# A minibinder against a YHS domain protein

An arginine stands on one of the helices of the YHS domain protein from Devosiaceae, offering a binder both a positive charge and a long aliphatic stem. Around it lie polar loop residues and a neighboring helical surface of alanine and leucine. This site was the target of a 93-residue minibinder. Nothing was measured in the laboratory: every structure was computed, and every effect was judged by prediction.

Target sequence, possibly one domain of the protein: MLILCLAMGAAPAAAQQKAFVANALTGVALSGYDPVAYFTEGQPRLGLPLHELAWGGTVWYFASAANRDVFAANPEVYAPLFGGHCVTAMARGYLSDGNPQIFRIVGDRLMLFHSVGNREAFALAPAPQLSSAVDNWEALPDYGAQTVSAQ

Starting binder: LLEELKEALDSGDADKIFDFFEGKSDEEIEDLIKEYPSEYFDPDDYDFEKSPKEPVYEYDLISNILMMRKQGISDEAIKKLIEKYVKLLEKEK

Structure prediction before any mutation:
């Protein structure tokens, strides 16, 4: 019998710290909004508990089994950048929940925003804001898994 | 300084609002940001369960202008941002 305590002394920072914004009561990613529907329908769509998938340390709902299967095949393509936190706030160096109803798709990636004003600021200067957001996301010790999202 | 900002915002004139910020240093703008709840500018106060449900448009505008200025974003883009925020504030009413 041995030493289970070894696991307590070493926290694998990369995998455990990639947290997605989740509903505080249900624990469901993006408050249950379907991450695939943004790409297929161009608008936010609530998922159904009937169509669920566990991935990335949380549970995701989908509007259809087809969307769930699409996500399951390529989850990192459809999951929002920065764990679903506001891109503009991340560029400023702060964590702020993205609102699933306030989004943009840029470079085939889903981005969420806390407010319409933050989305407008991003739209006016997307390249430097995204660059700052990536740098700040990588600098967070709890989110060192940023390098995983590069692939 | 705060009253000067509020007068510019009440005017609804994007040029006046821009001129207010152009006449202030980054440090002065940072001081204005501190007039707002600390959870918006102190990452140590972040609380996933209590994230603000409603945006604070004045805080967002001030903070975004400061960031864009430090990034070297053009005056034209900053003025466009101000115009969009003026419209957002009008629609909130």

In the starting model, the binder's fourth helix lay against that arginine, R92. Binder residues S63 and M67 touched it, N64 hydrogen-bonded to it and to target N118, and D60 hydrogen-bonded to target S115. The fifth helix covered the target between V116 and L124, while a long binder loop ran past target Y94, L95, D97 and H114. At each step, a script made one or two replacements in the best design so far, here called the parent sequence.

## Step 1: A77Q

Modeling suggested that, upon A77Q, the binder lost much of its affinity for the target. A77, in the fifth helix, had only grazed target L124, and glutamine did no more. A long polar side chain may be a poor neighbor for leucine, but these faint contacts did not explain so large a loss. Alanine was kept.

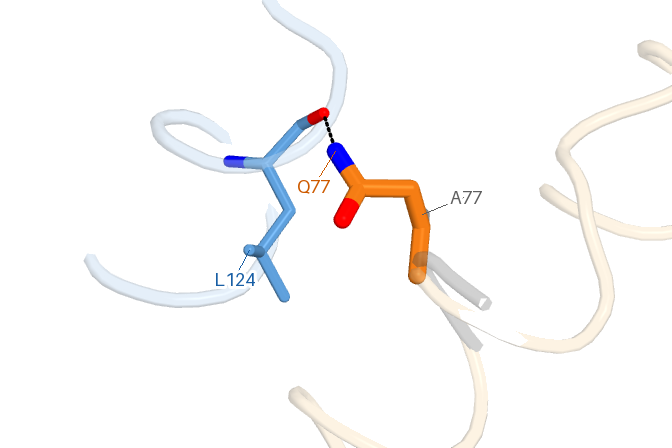
A77Q is shown beside target L124, with the old side chain in gray, the new one in orange and the target in blue. Throughout, dashed lines are the polar contacts of just the one model drawn; a bond that most other predictions lack is treated as absent in the text.

## Step 2: P43Y and P52Q

After P43Y and P52Q, the binder was predicted to bind more loosely. In the long loop, P43 had rested on target Y94, and the backbone of P52 had hydrogen-bonded to target H114. Y43 lay against S96 and H114 instead, while Q52 merely brushed V116. The binder moved, and its P55 left target S115. Proline restricts the backbone, so removing two may have loosened the loop, although their separate effects were unknown. Neither replacement was adopted.

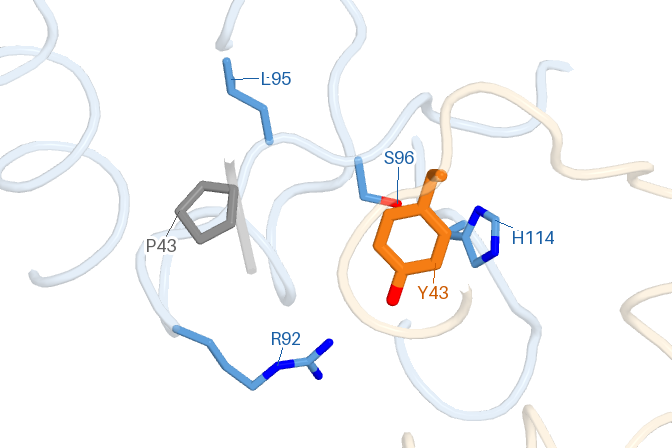
P43Y is shown with target R92, L95, S96 and H114, the old binder laid onto the new pose.

## Step 3: Y40F and E54R

The predicted outcome of Y40F and E54R was no real change in binding. Y40, in the third helix, had lightly touched target Y94, and loop residue E54 had lightly touched target H114. Neither new side chain held a lasting contact. As the binder resettled, its P55 left S115, but its Y46 met target D97 and H114, and its F48 met target S31. The loop appeared to trade one set of contacts for another, and the parent sequence stood.

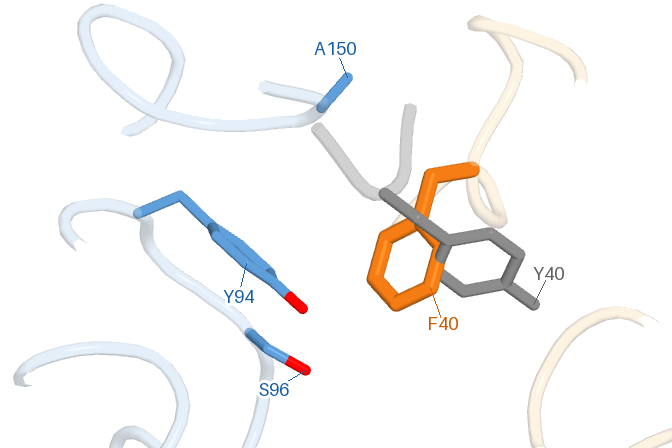
Y40F is shown with target Y94, S96 and A150.

## Step 4: D60V

The D60V replacement severely compromised predicted affinity. Aspartate, in the fourth helix, had hydrogen-bonded to target S115, near R92 and N118. With valine, the model could not place the binder reliably, so no new contacts could be read. Valine has neither a charge nor a side-chain hydrogen-bond acceptor, which probably made it unsuitable for these polar surroundings. Aspartate remained.

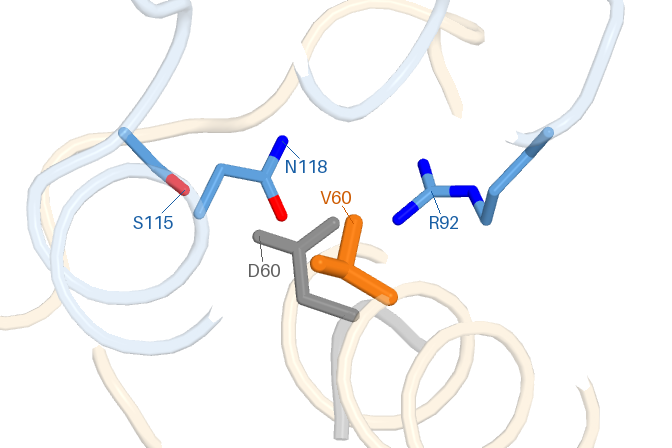
D60V is shown with target R92, S115 and N118, the variant laid onto the parent's pose.

## Step 5: M68F

Modeling suggested that, upon M68F, the binder gained affinity for the target. Methionine, in the fourth helix, had only skimmed target L124 and Q129. Phenylalanine settled against A121 and L124, and the binder adjusted its position, adding a contact between its I73 and target P128. A flat, rigid, nonpolar ring plausibly covered this patch better than a flexible chain. The variant became the parent sequence.

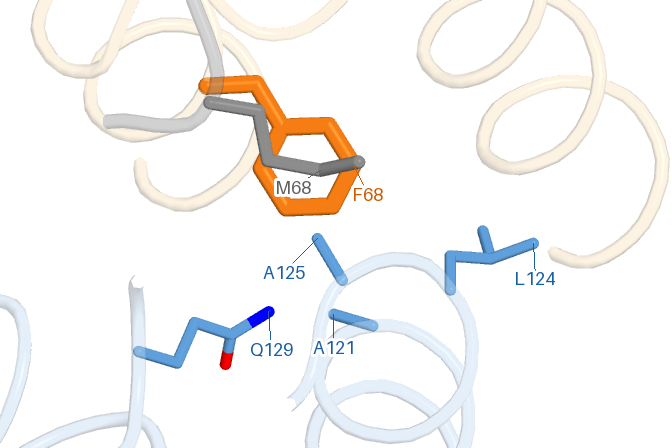
M68F is shown with target A121, L124, A125 and Q129.

## Step 6: F68R

After F68R, the binder was expected to bind far more loosely. The ring that had covered target A121 and L124 was gone, and no dependable complex emerged. Arginine would have brought a charge to side chains that can neither neutralize it nor hydrogen-bond to it, a likely reason for the loss. Phenylalanine was retained.

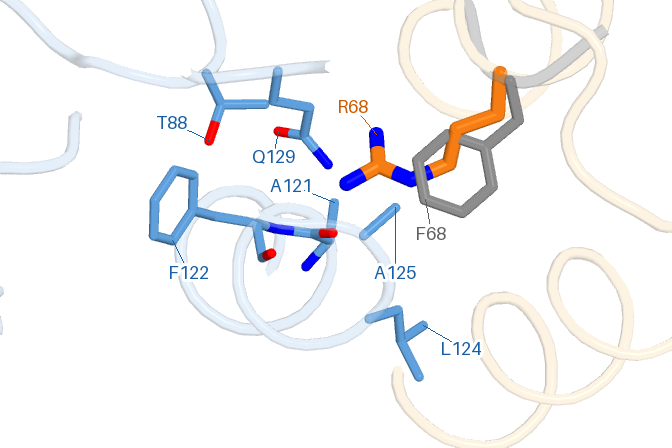
F68R is shown with target T88, A121, F122, L124, A125 and Q129, the variant laid onto the parent's pose.

## Step 7: E49M

The computed outcome of E49M was essentially unchanged binding. Glutamate, in the long loop, had made only glancing contact with target Y94. Methionine leaned against G93, and binder S51 gained a contact with target S96. These additions brought no evident benefit, suggesting that little depended on this side chain. The replacement was not carried forward.

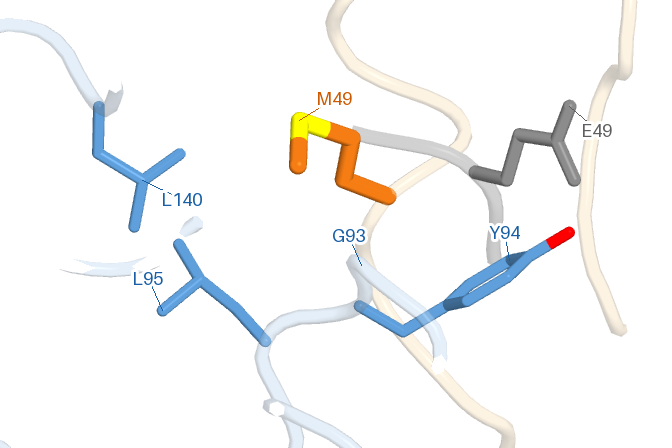
E49M is shown with target G93, Y94, L95 and L140.

## Step 8: P37R and A77T

Together, P37R and A77T boosted predicted affinity. P37, in the third helix, had made no regular contact with the target, whereas arginine reached out to hydrogen-bond to Y94. T77 pressed against target L124, which alanine had only grazed. Binder F68 also extended its contact to target A125, while I73 left P128.

Threonine is compact and carries a methyl group, so it may have suited the leucine in a way that the longer glutamine of step 1 did not. Either replacement could have produced the gain, however, and both entered the parent sequence.

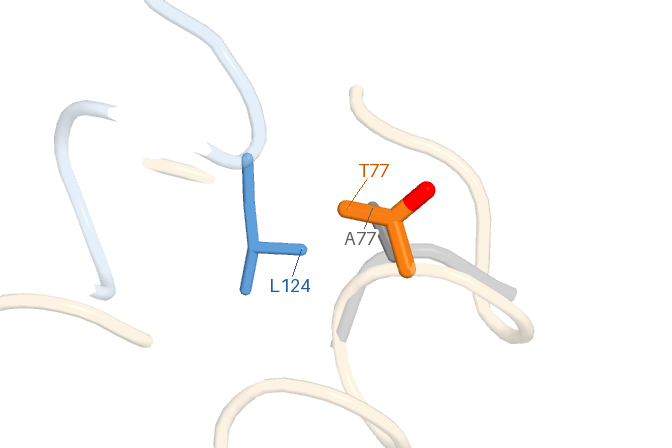
A77T is shown beside target L124.

## Step 9: D60N

Modeling suggested that, upon D60N, the binder lost a great deal of affinity. In this parent sequence, D60 formed a salt bridge with target R92. Asparagine, similar in size but neutral, instead hydrogen-bonded to S115 and touched N118. The binder shifted, its P55 leaving S115 while its Y46 and F48 met target H114 and N99, respectively. Since hydrogen bonding survived, the missing negative charge was the likeliest cause. The parent sequence was unchanged.

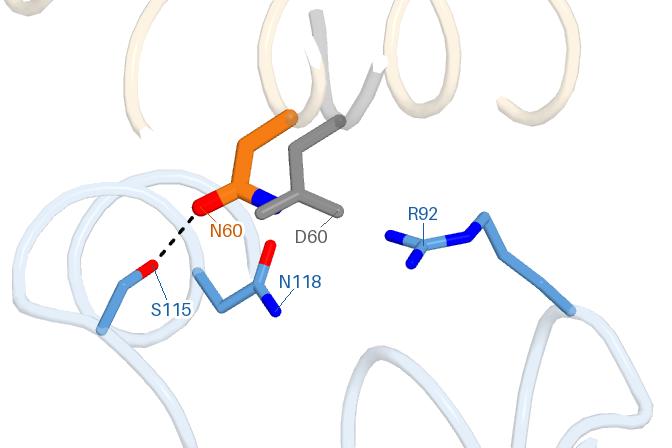
D60N is shown with target R92, S115 and N118.

## Step 10: E54Y

After E54Y, the binder was predicted to bind less tightly. Glutamate had just reached target H114 from the loop, and tyrosine found no stable partner. The binder moved, and its P55 again lost S115. Those same contacts had disappeared in step 3 without a net penalty, so they did not by themselves explain this result. Glutamate stayed.

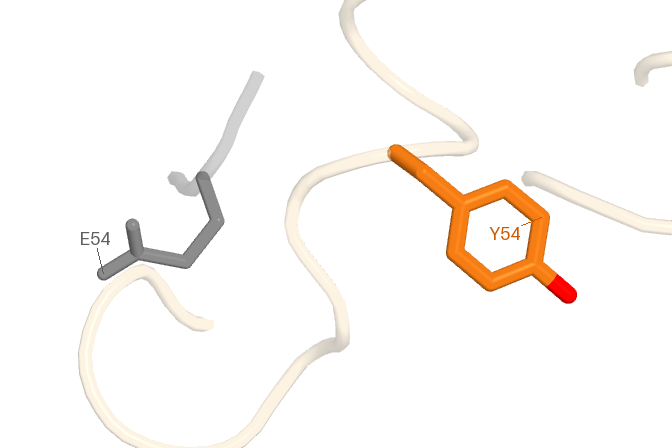
E54Y is shown with the old binder laid onto the new pose and no target residue close enough to be drawn.

## Step 11: F68Y and L81I

The predicted outcome of F68Y and L81I was a large loss of binding. F68 had covered target A121, L124 and A125, with L81 meeting A121 and L124 from the fifth helix. The variant could not be positioned with any certainty. Tyrosine may have forced a hydroxyl into a nonpolar space, or the branching of isoleucine near the backbone may have spoiled the fit. The effects could not be separated, and both replacements were discarded.

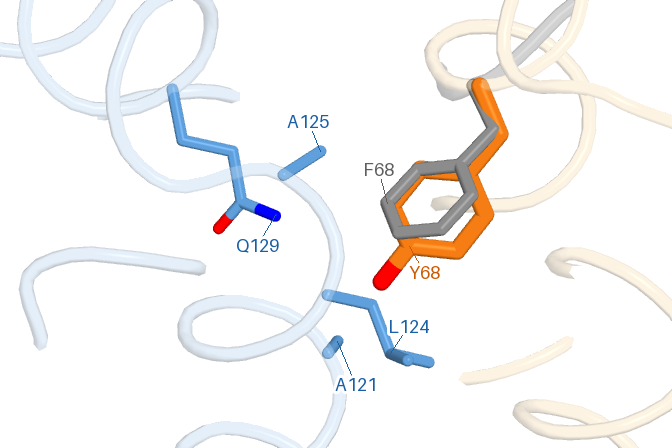
F68Y is shown with target A121, L124, A125 and Q129, the variant laid onto the parent's pose.

## Step 12: D60E

The D60E replacement boosted predicted affinity. Aspartate had paired with target R92, while glutamate, one methylene longer, hydrogen-bonded to S115 and lay against N118. Binder N64 lost its contact with target A121.

Asparagine had made the same kinds of contact with S115 and N118 yet fared much worse, so contacts alone did not account for the gain. A reasonable inference was that a negative charge mattered near R92 even without a direct salt bridge, and that the longer side chain placed it better. E60 joined the parent sequence.

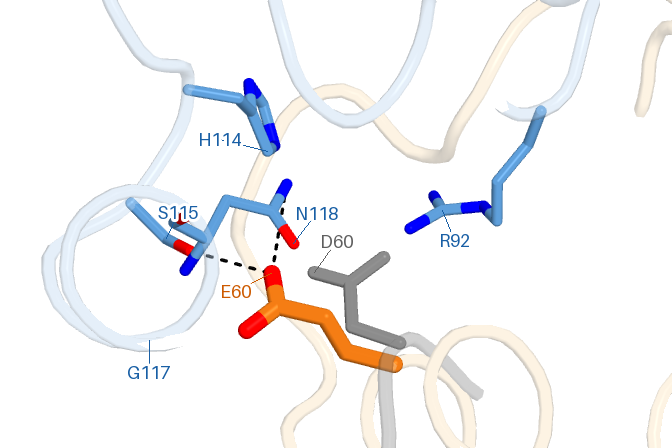
D60E is shown with target R92, H114, S115, G117 and N118.

## Step 13: E49Q and E60L

Modeling suggested that, upon E49Q and E60L, the binder's affinity fell sharply. The backbone of E49 had been hydrogen-bonded to that of target L95, but Q49 kept no consistent contact. L60 gave up S115 and N118 and touched target Q151. The binder slid, separating its P52, P55 and F68 from target H114, S115 and A125, respectively, although N64 regained A121. The result agreed with a need for an acid at position 60, but E49Q may have contributed. Neither was kept.

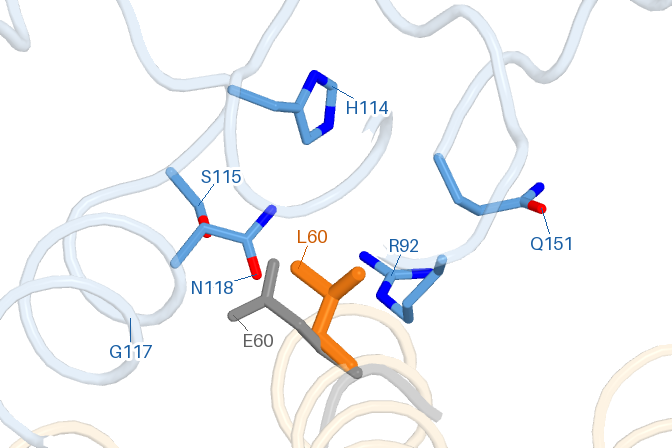
E60L is shown with target R92, H114, S115, G117, N118 and Q151.

## Step 14: K70A

After K70A, the binder was expected to bind as before. Although position 70 belonged to the fourth helix, neither lysine nor alanine engaged the target persistently, so shortening the side chain apparently removed nothing of value. The parent sequence kept its lysine.

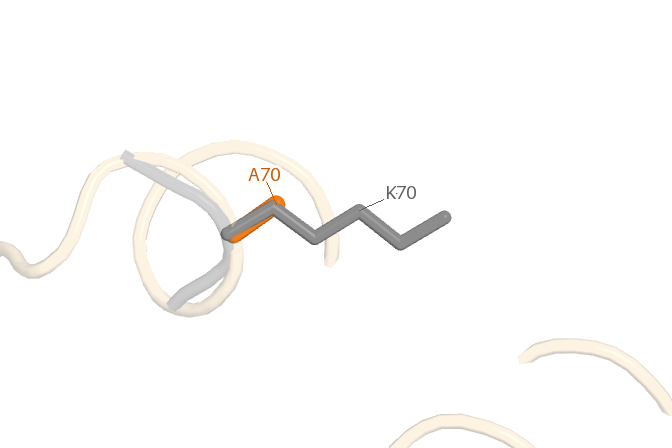
K70A is shown with no target residue close enough to be drawn.

## Step 15: F41P and Q71L

The expected outcome of F41P and Q71L was little change in binding. Loop position 41 had no sustained contact with the target in either form. Q71, in the fourth helix, had hydrogen-bonded to target S132 and the backbone of P128, whereas leucine simply rested against P128, Q129 and S132. With the binder repositioned, its F68 moved from target A125 to Q129 and its I73 reached P128, while P52 and P55 lost H114 and S115. New nonpolar contact may have offset the lost hydrogen bonds. The pair was not adopted.

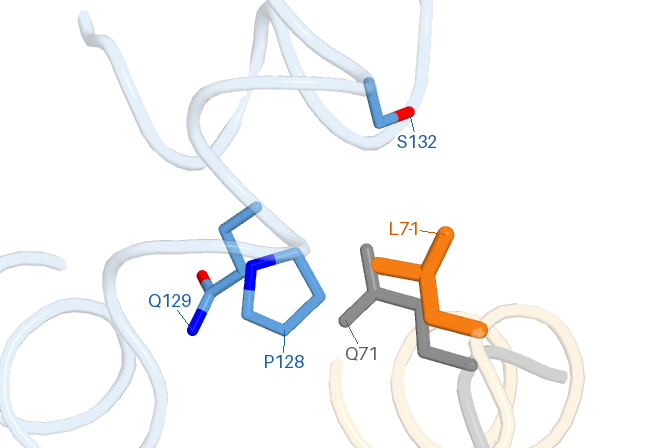
Q71L is shown with target P128, Q129 and S132.

## Step 16: S51L and F68W

The S51L and F68W replacements greatly compromised predicted affinity. Loop residue S51 had been in loose contact with target A89, R92, Y94, L95 and S96, and F68 had covered A121, L124 and A125. The model found no convincing arrangement for the variant. Both new side chains were bulkier, and either might have crowded the interface. The parent sequence was retained.

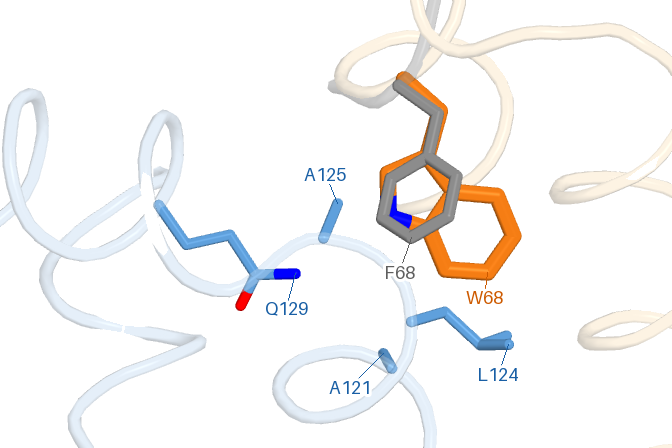
F68W is shown with target A121, L124, A125 and Q129, the variant laid onto the parent's pose.

## The final design: P37R, D60E, M68F and A77T

The best design was the one reached in step 12. Its interface was modeled with confidence, and it was predicted to bind far better than the starting binder.

Final binder: LLEELKEALDSGDADKIFDFFEGKSDEEIEDLIKEYRSEYFDPDDYDFEKSPKEPVYEYELISNILMFRKQGISDETIKKLIEKYVKLLEKEK

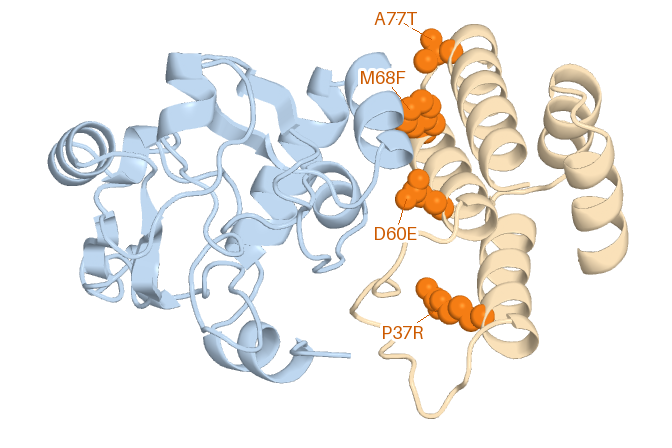
The whole final complex is shown with the target in pale blue, the binder in pale orange and the side chains that differ from the start as orange spheres.

## What the target wanted from a binder

The predictions favored an acid at binder position 60, near target R92, S115 and N118, with glutamate ahead of aspartate. They also favored phenylalanine at position 68, over target A121, L124 and A125, with binder L81 and the compact T77 sharing L124. T77 was tested only together with R37, whose hydrogen bond to Y94 was not among the final contacts.

Around these positions, binder S63, N64 and M67 held target R92, K84 formed a salt bridge with target E120, and Y85 hydrogen-bonded to the backbone of target G117, although none was varied. The binder's loop used backbone hydrogen bonds, from E49 to target L95 and from P52 and K53 to target H114. Position 70 tolerated alanine, and position 71 tolerated leucine alongside F41P.

The predictions argued against neutral side chains at position 60, arginine at 68, glutamine at 77 and tyrosine at 54. Less certainly, because the replacements came in pairs, they discouraged a hydroxylated or larger ring at 68 and the removal of both loop prolines at 43 and 52.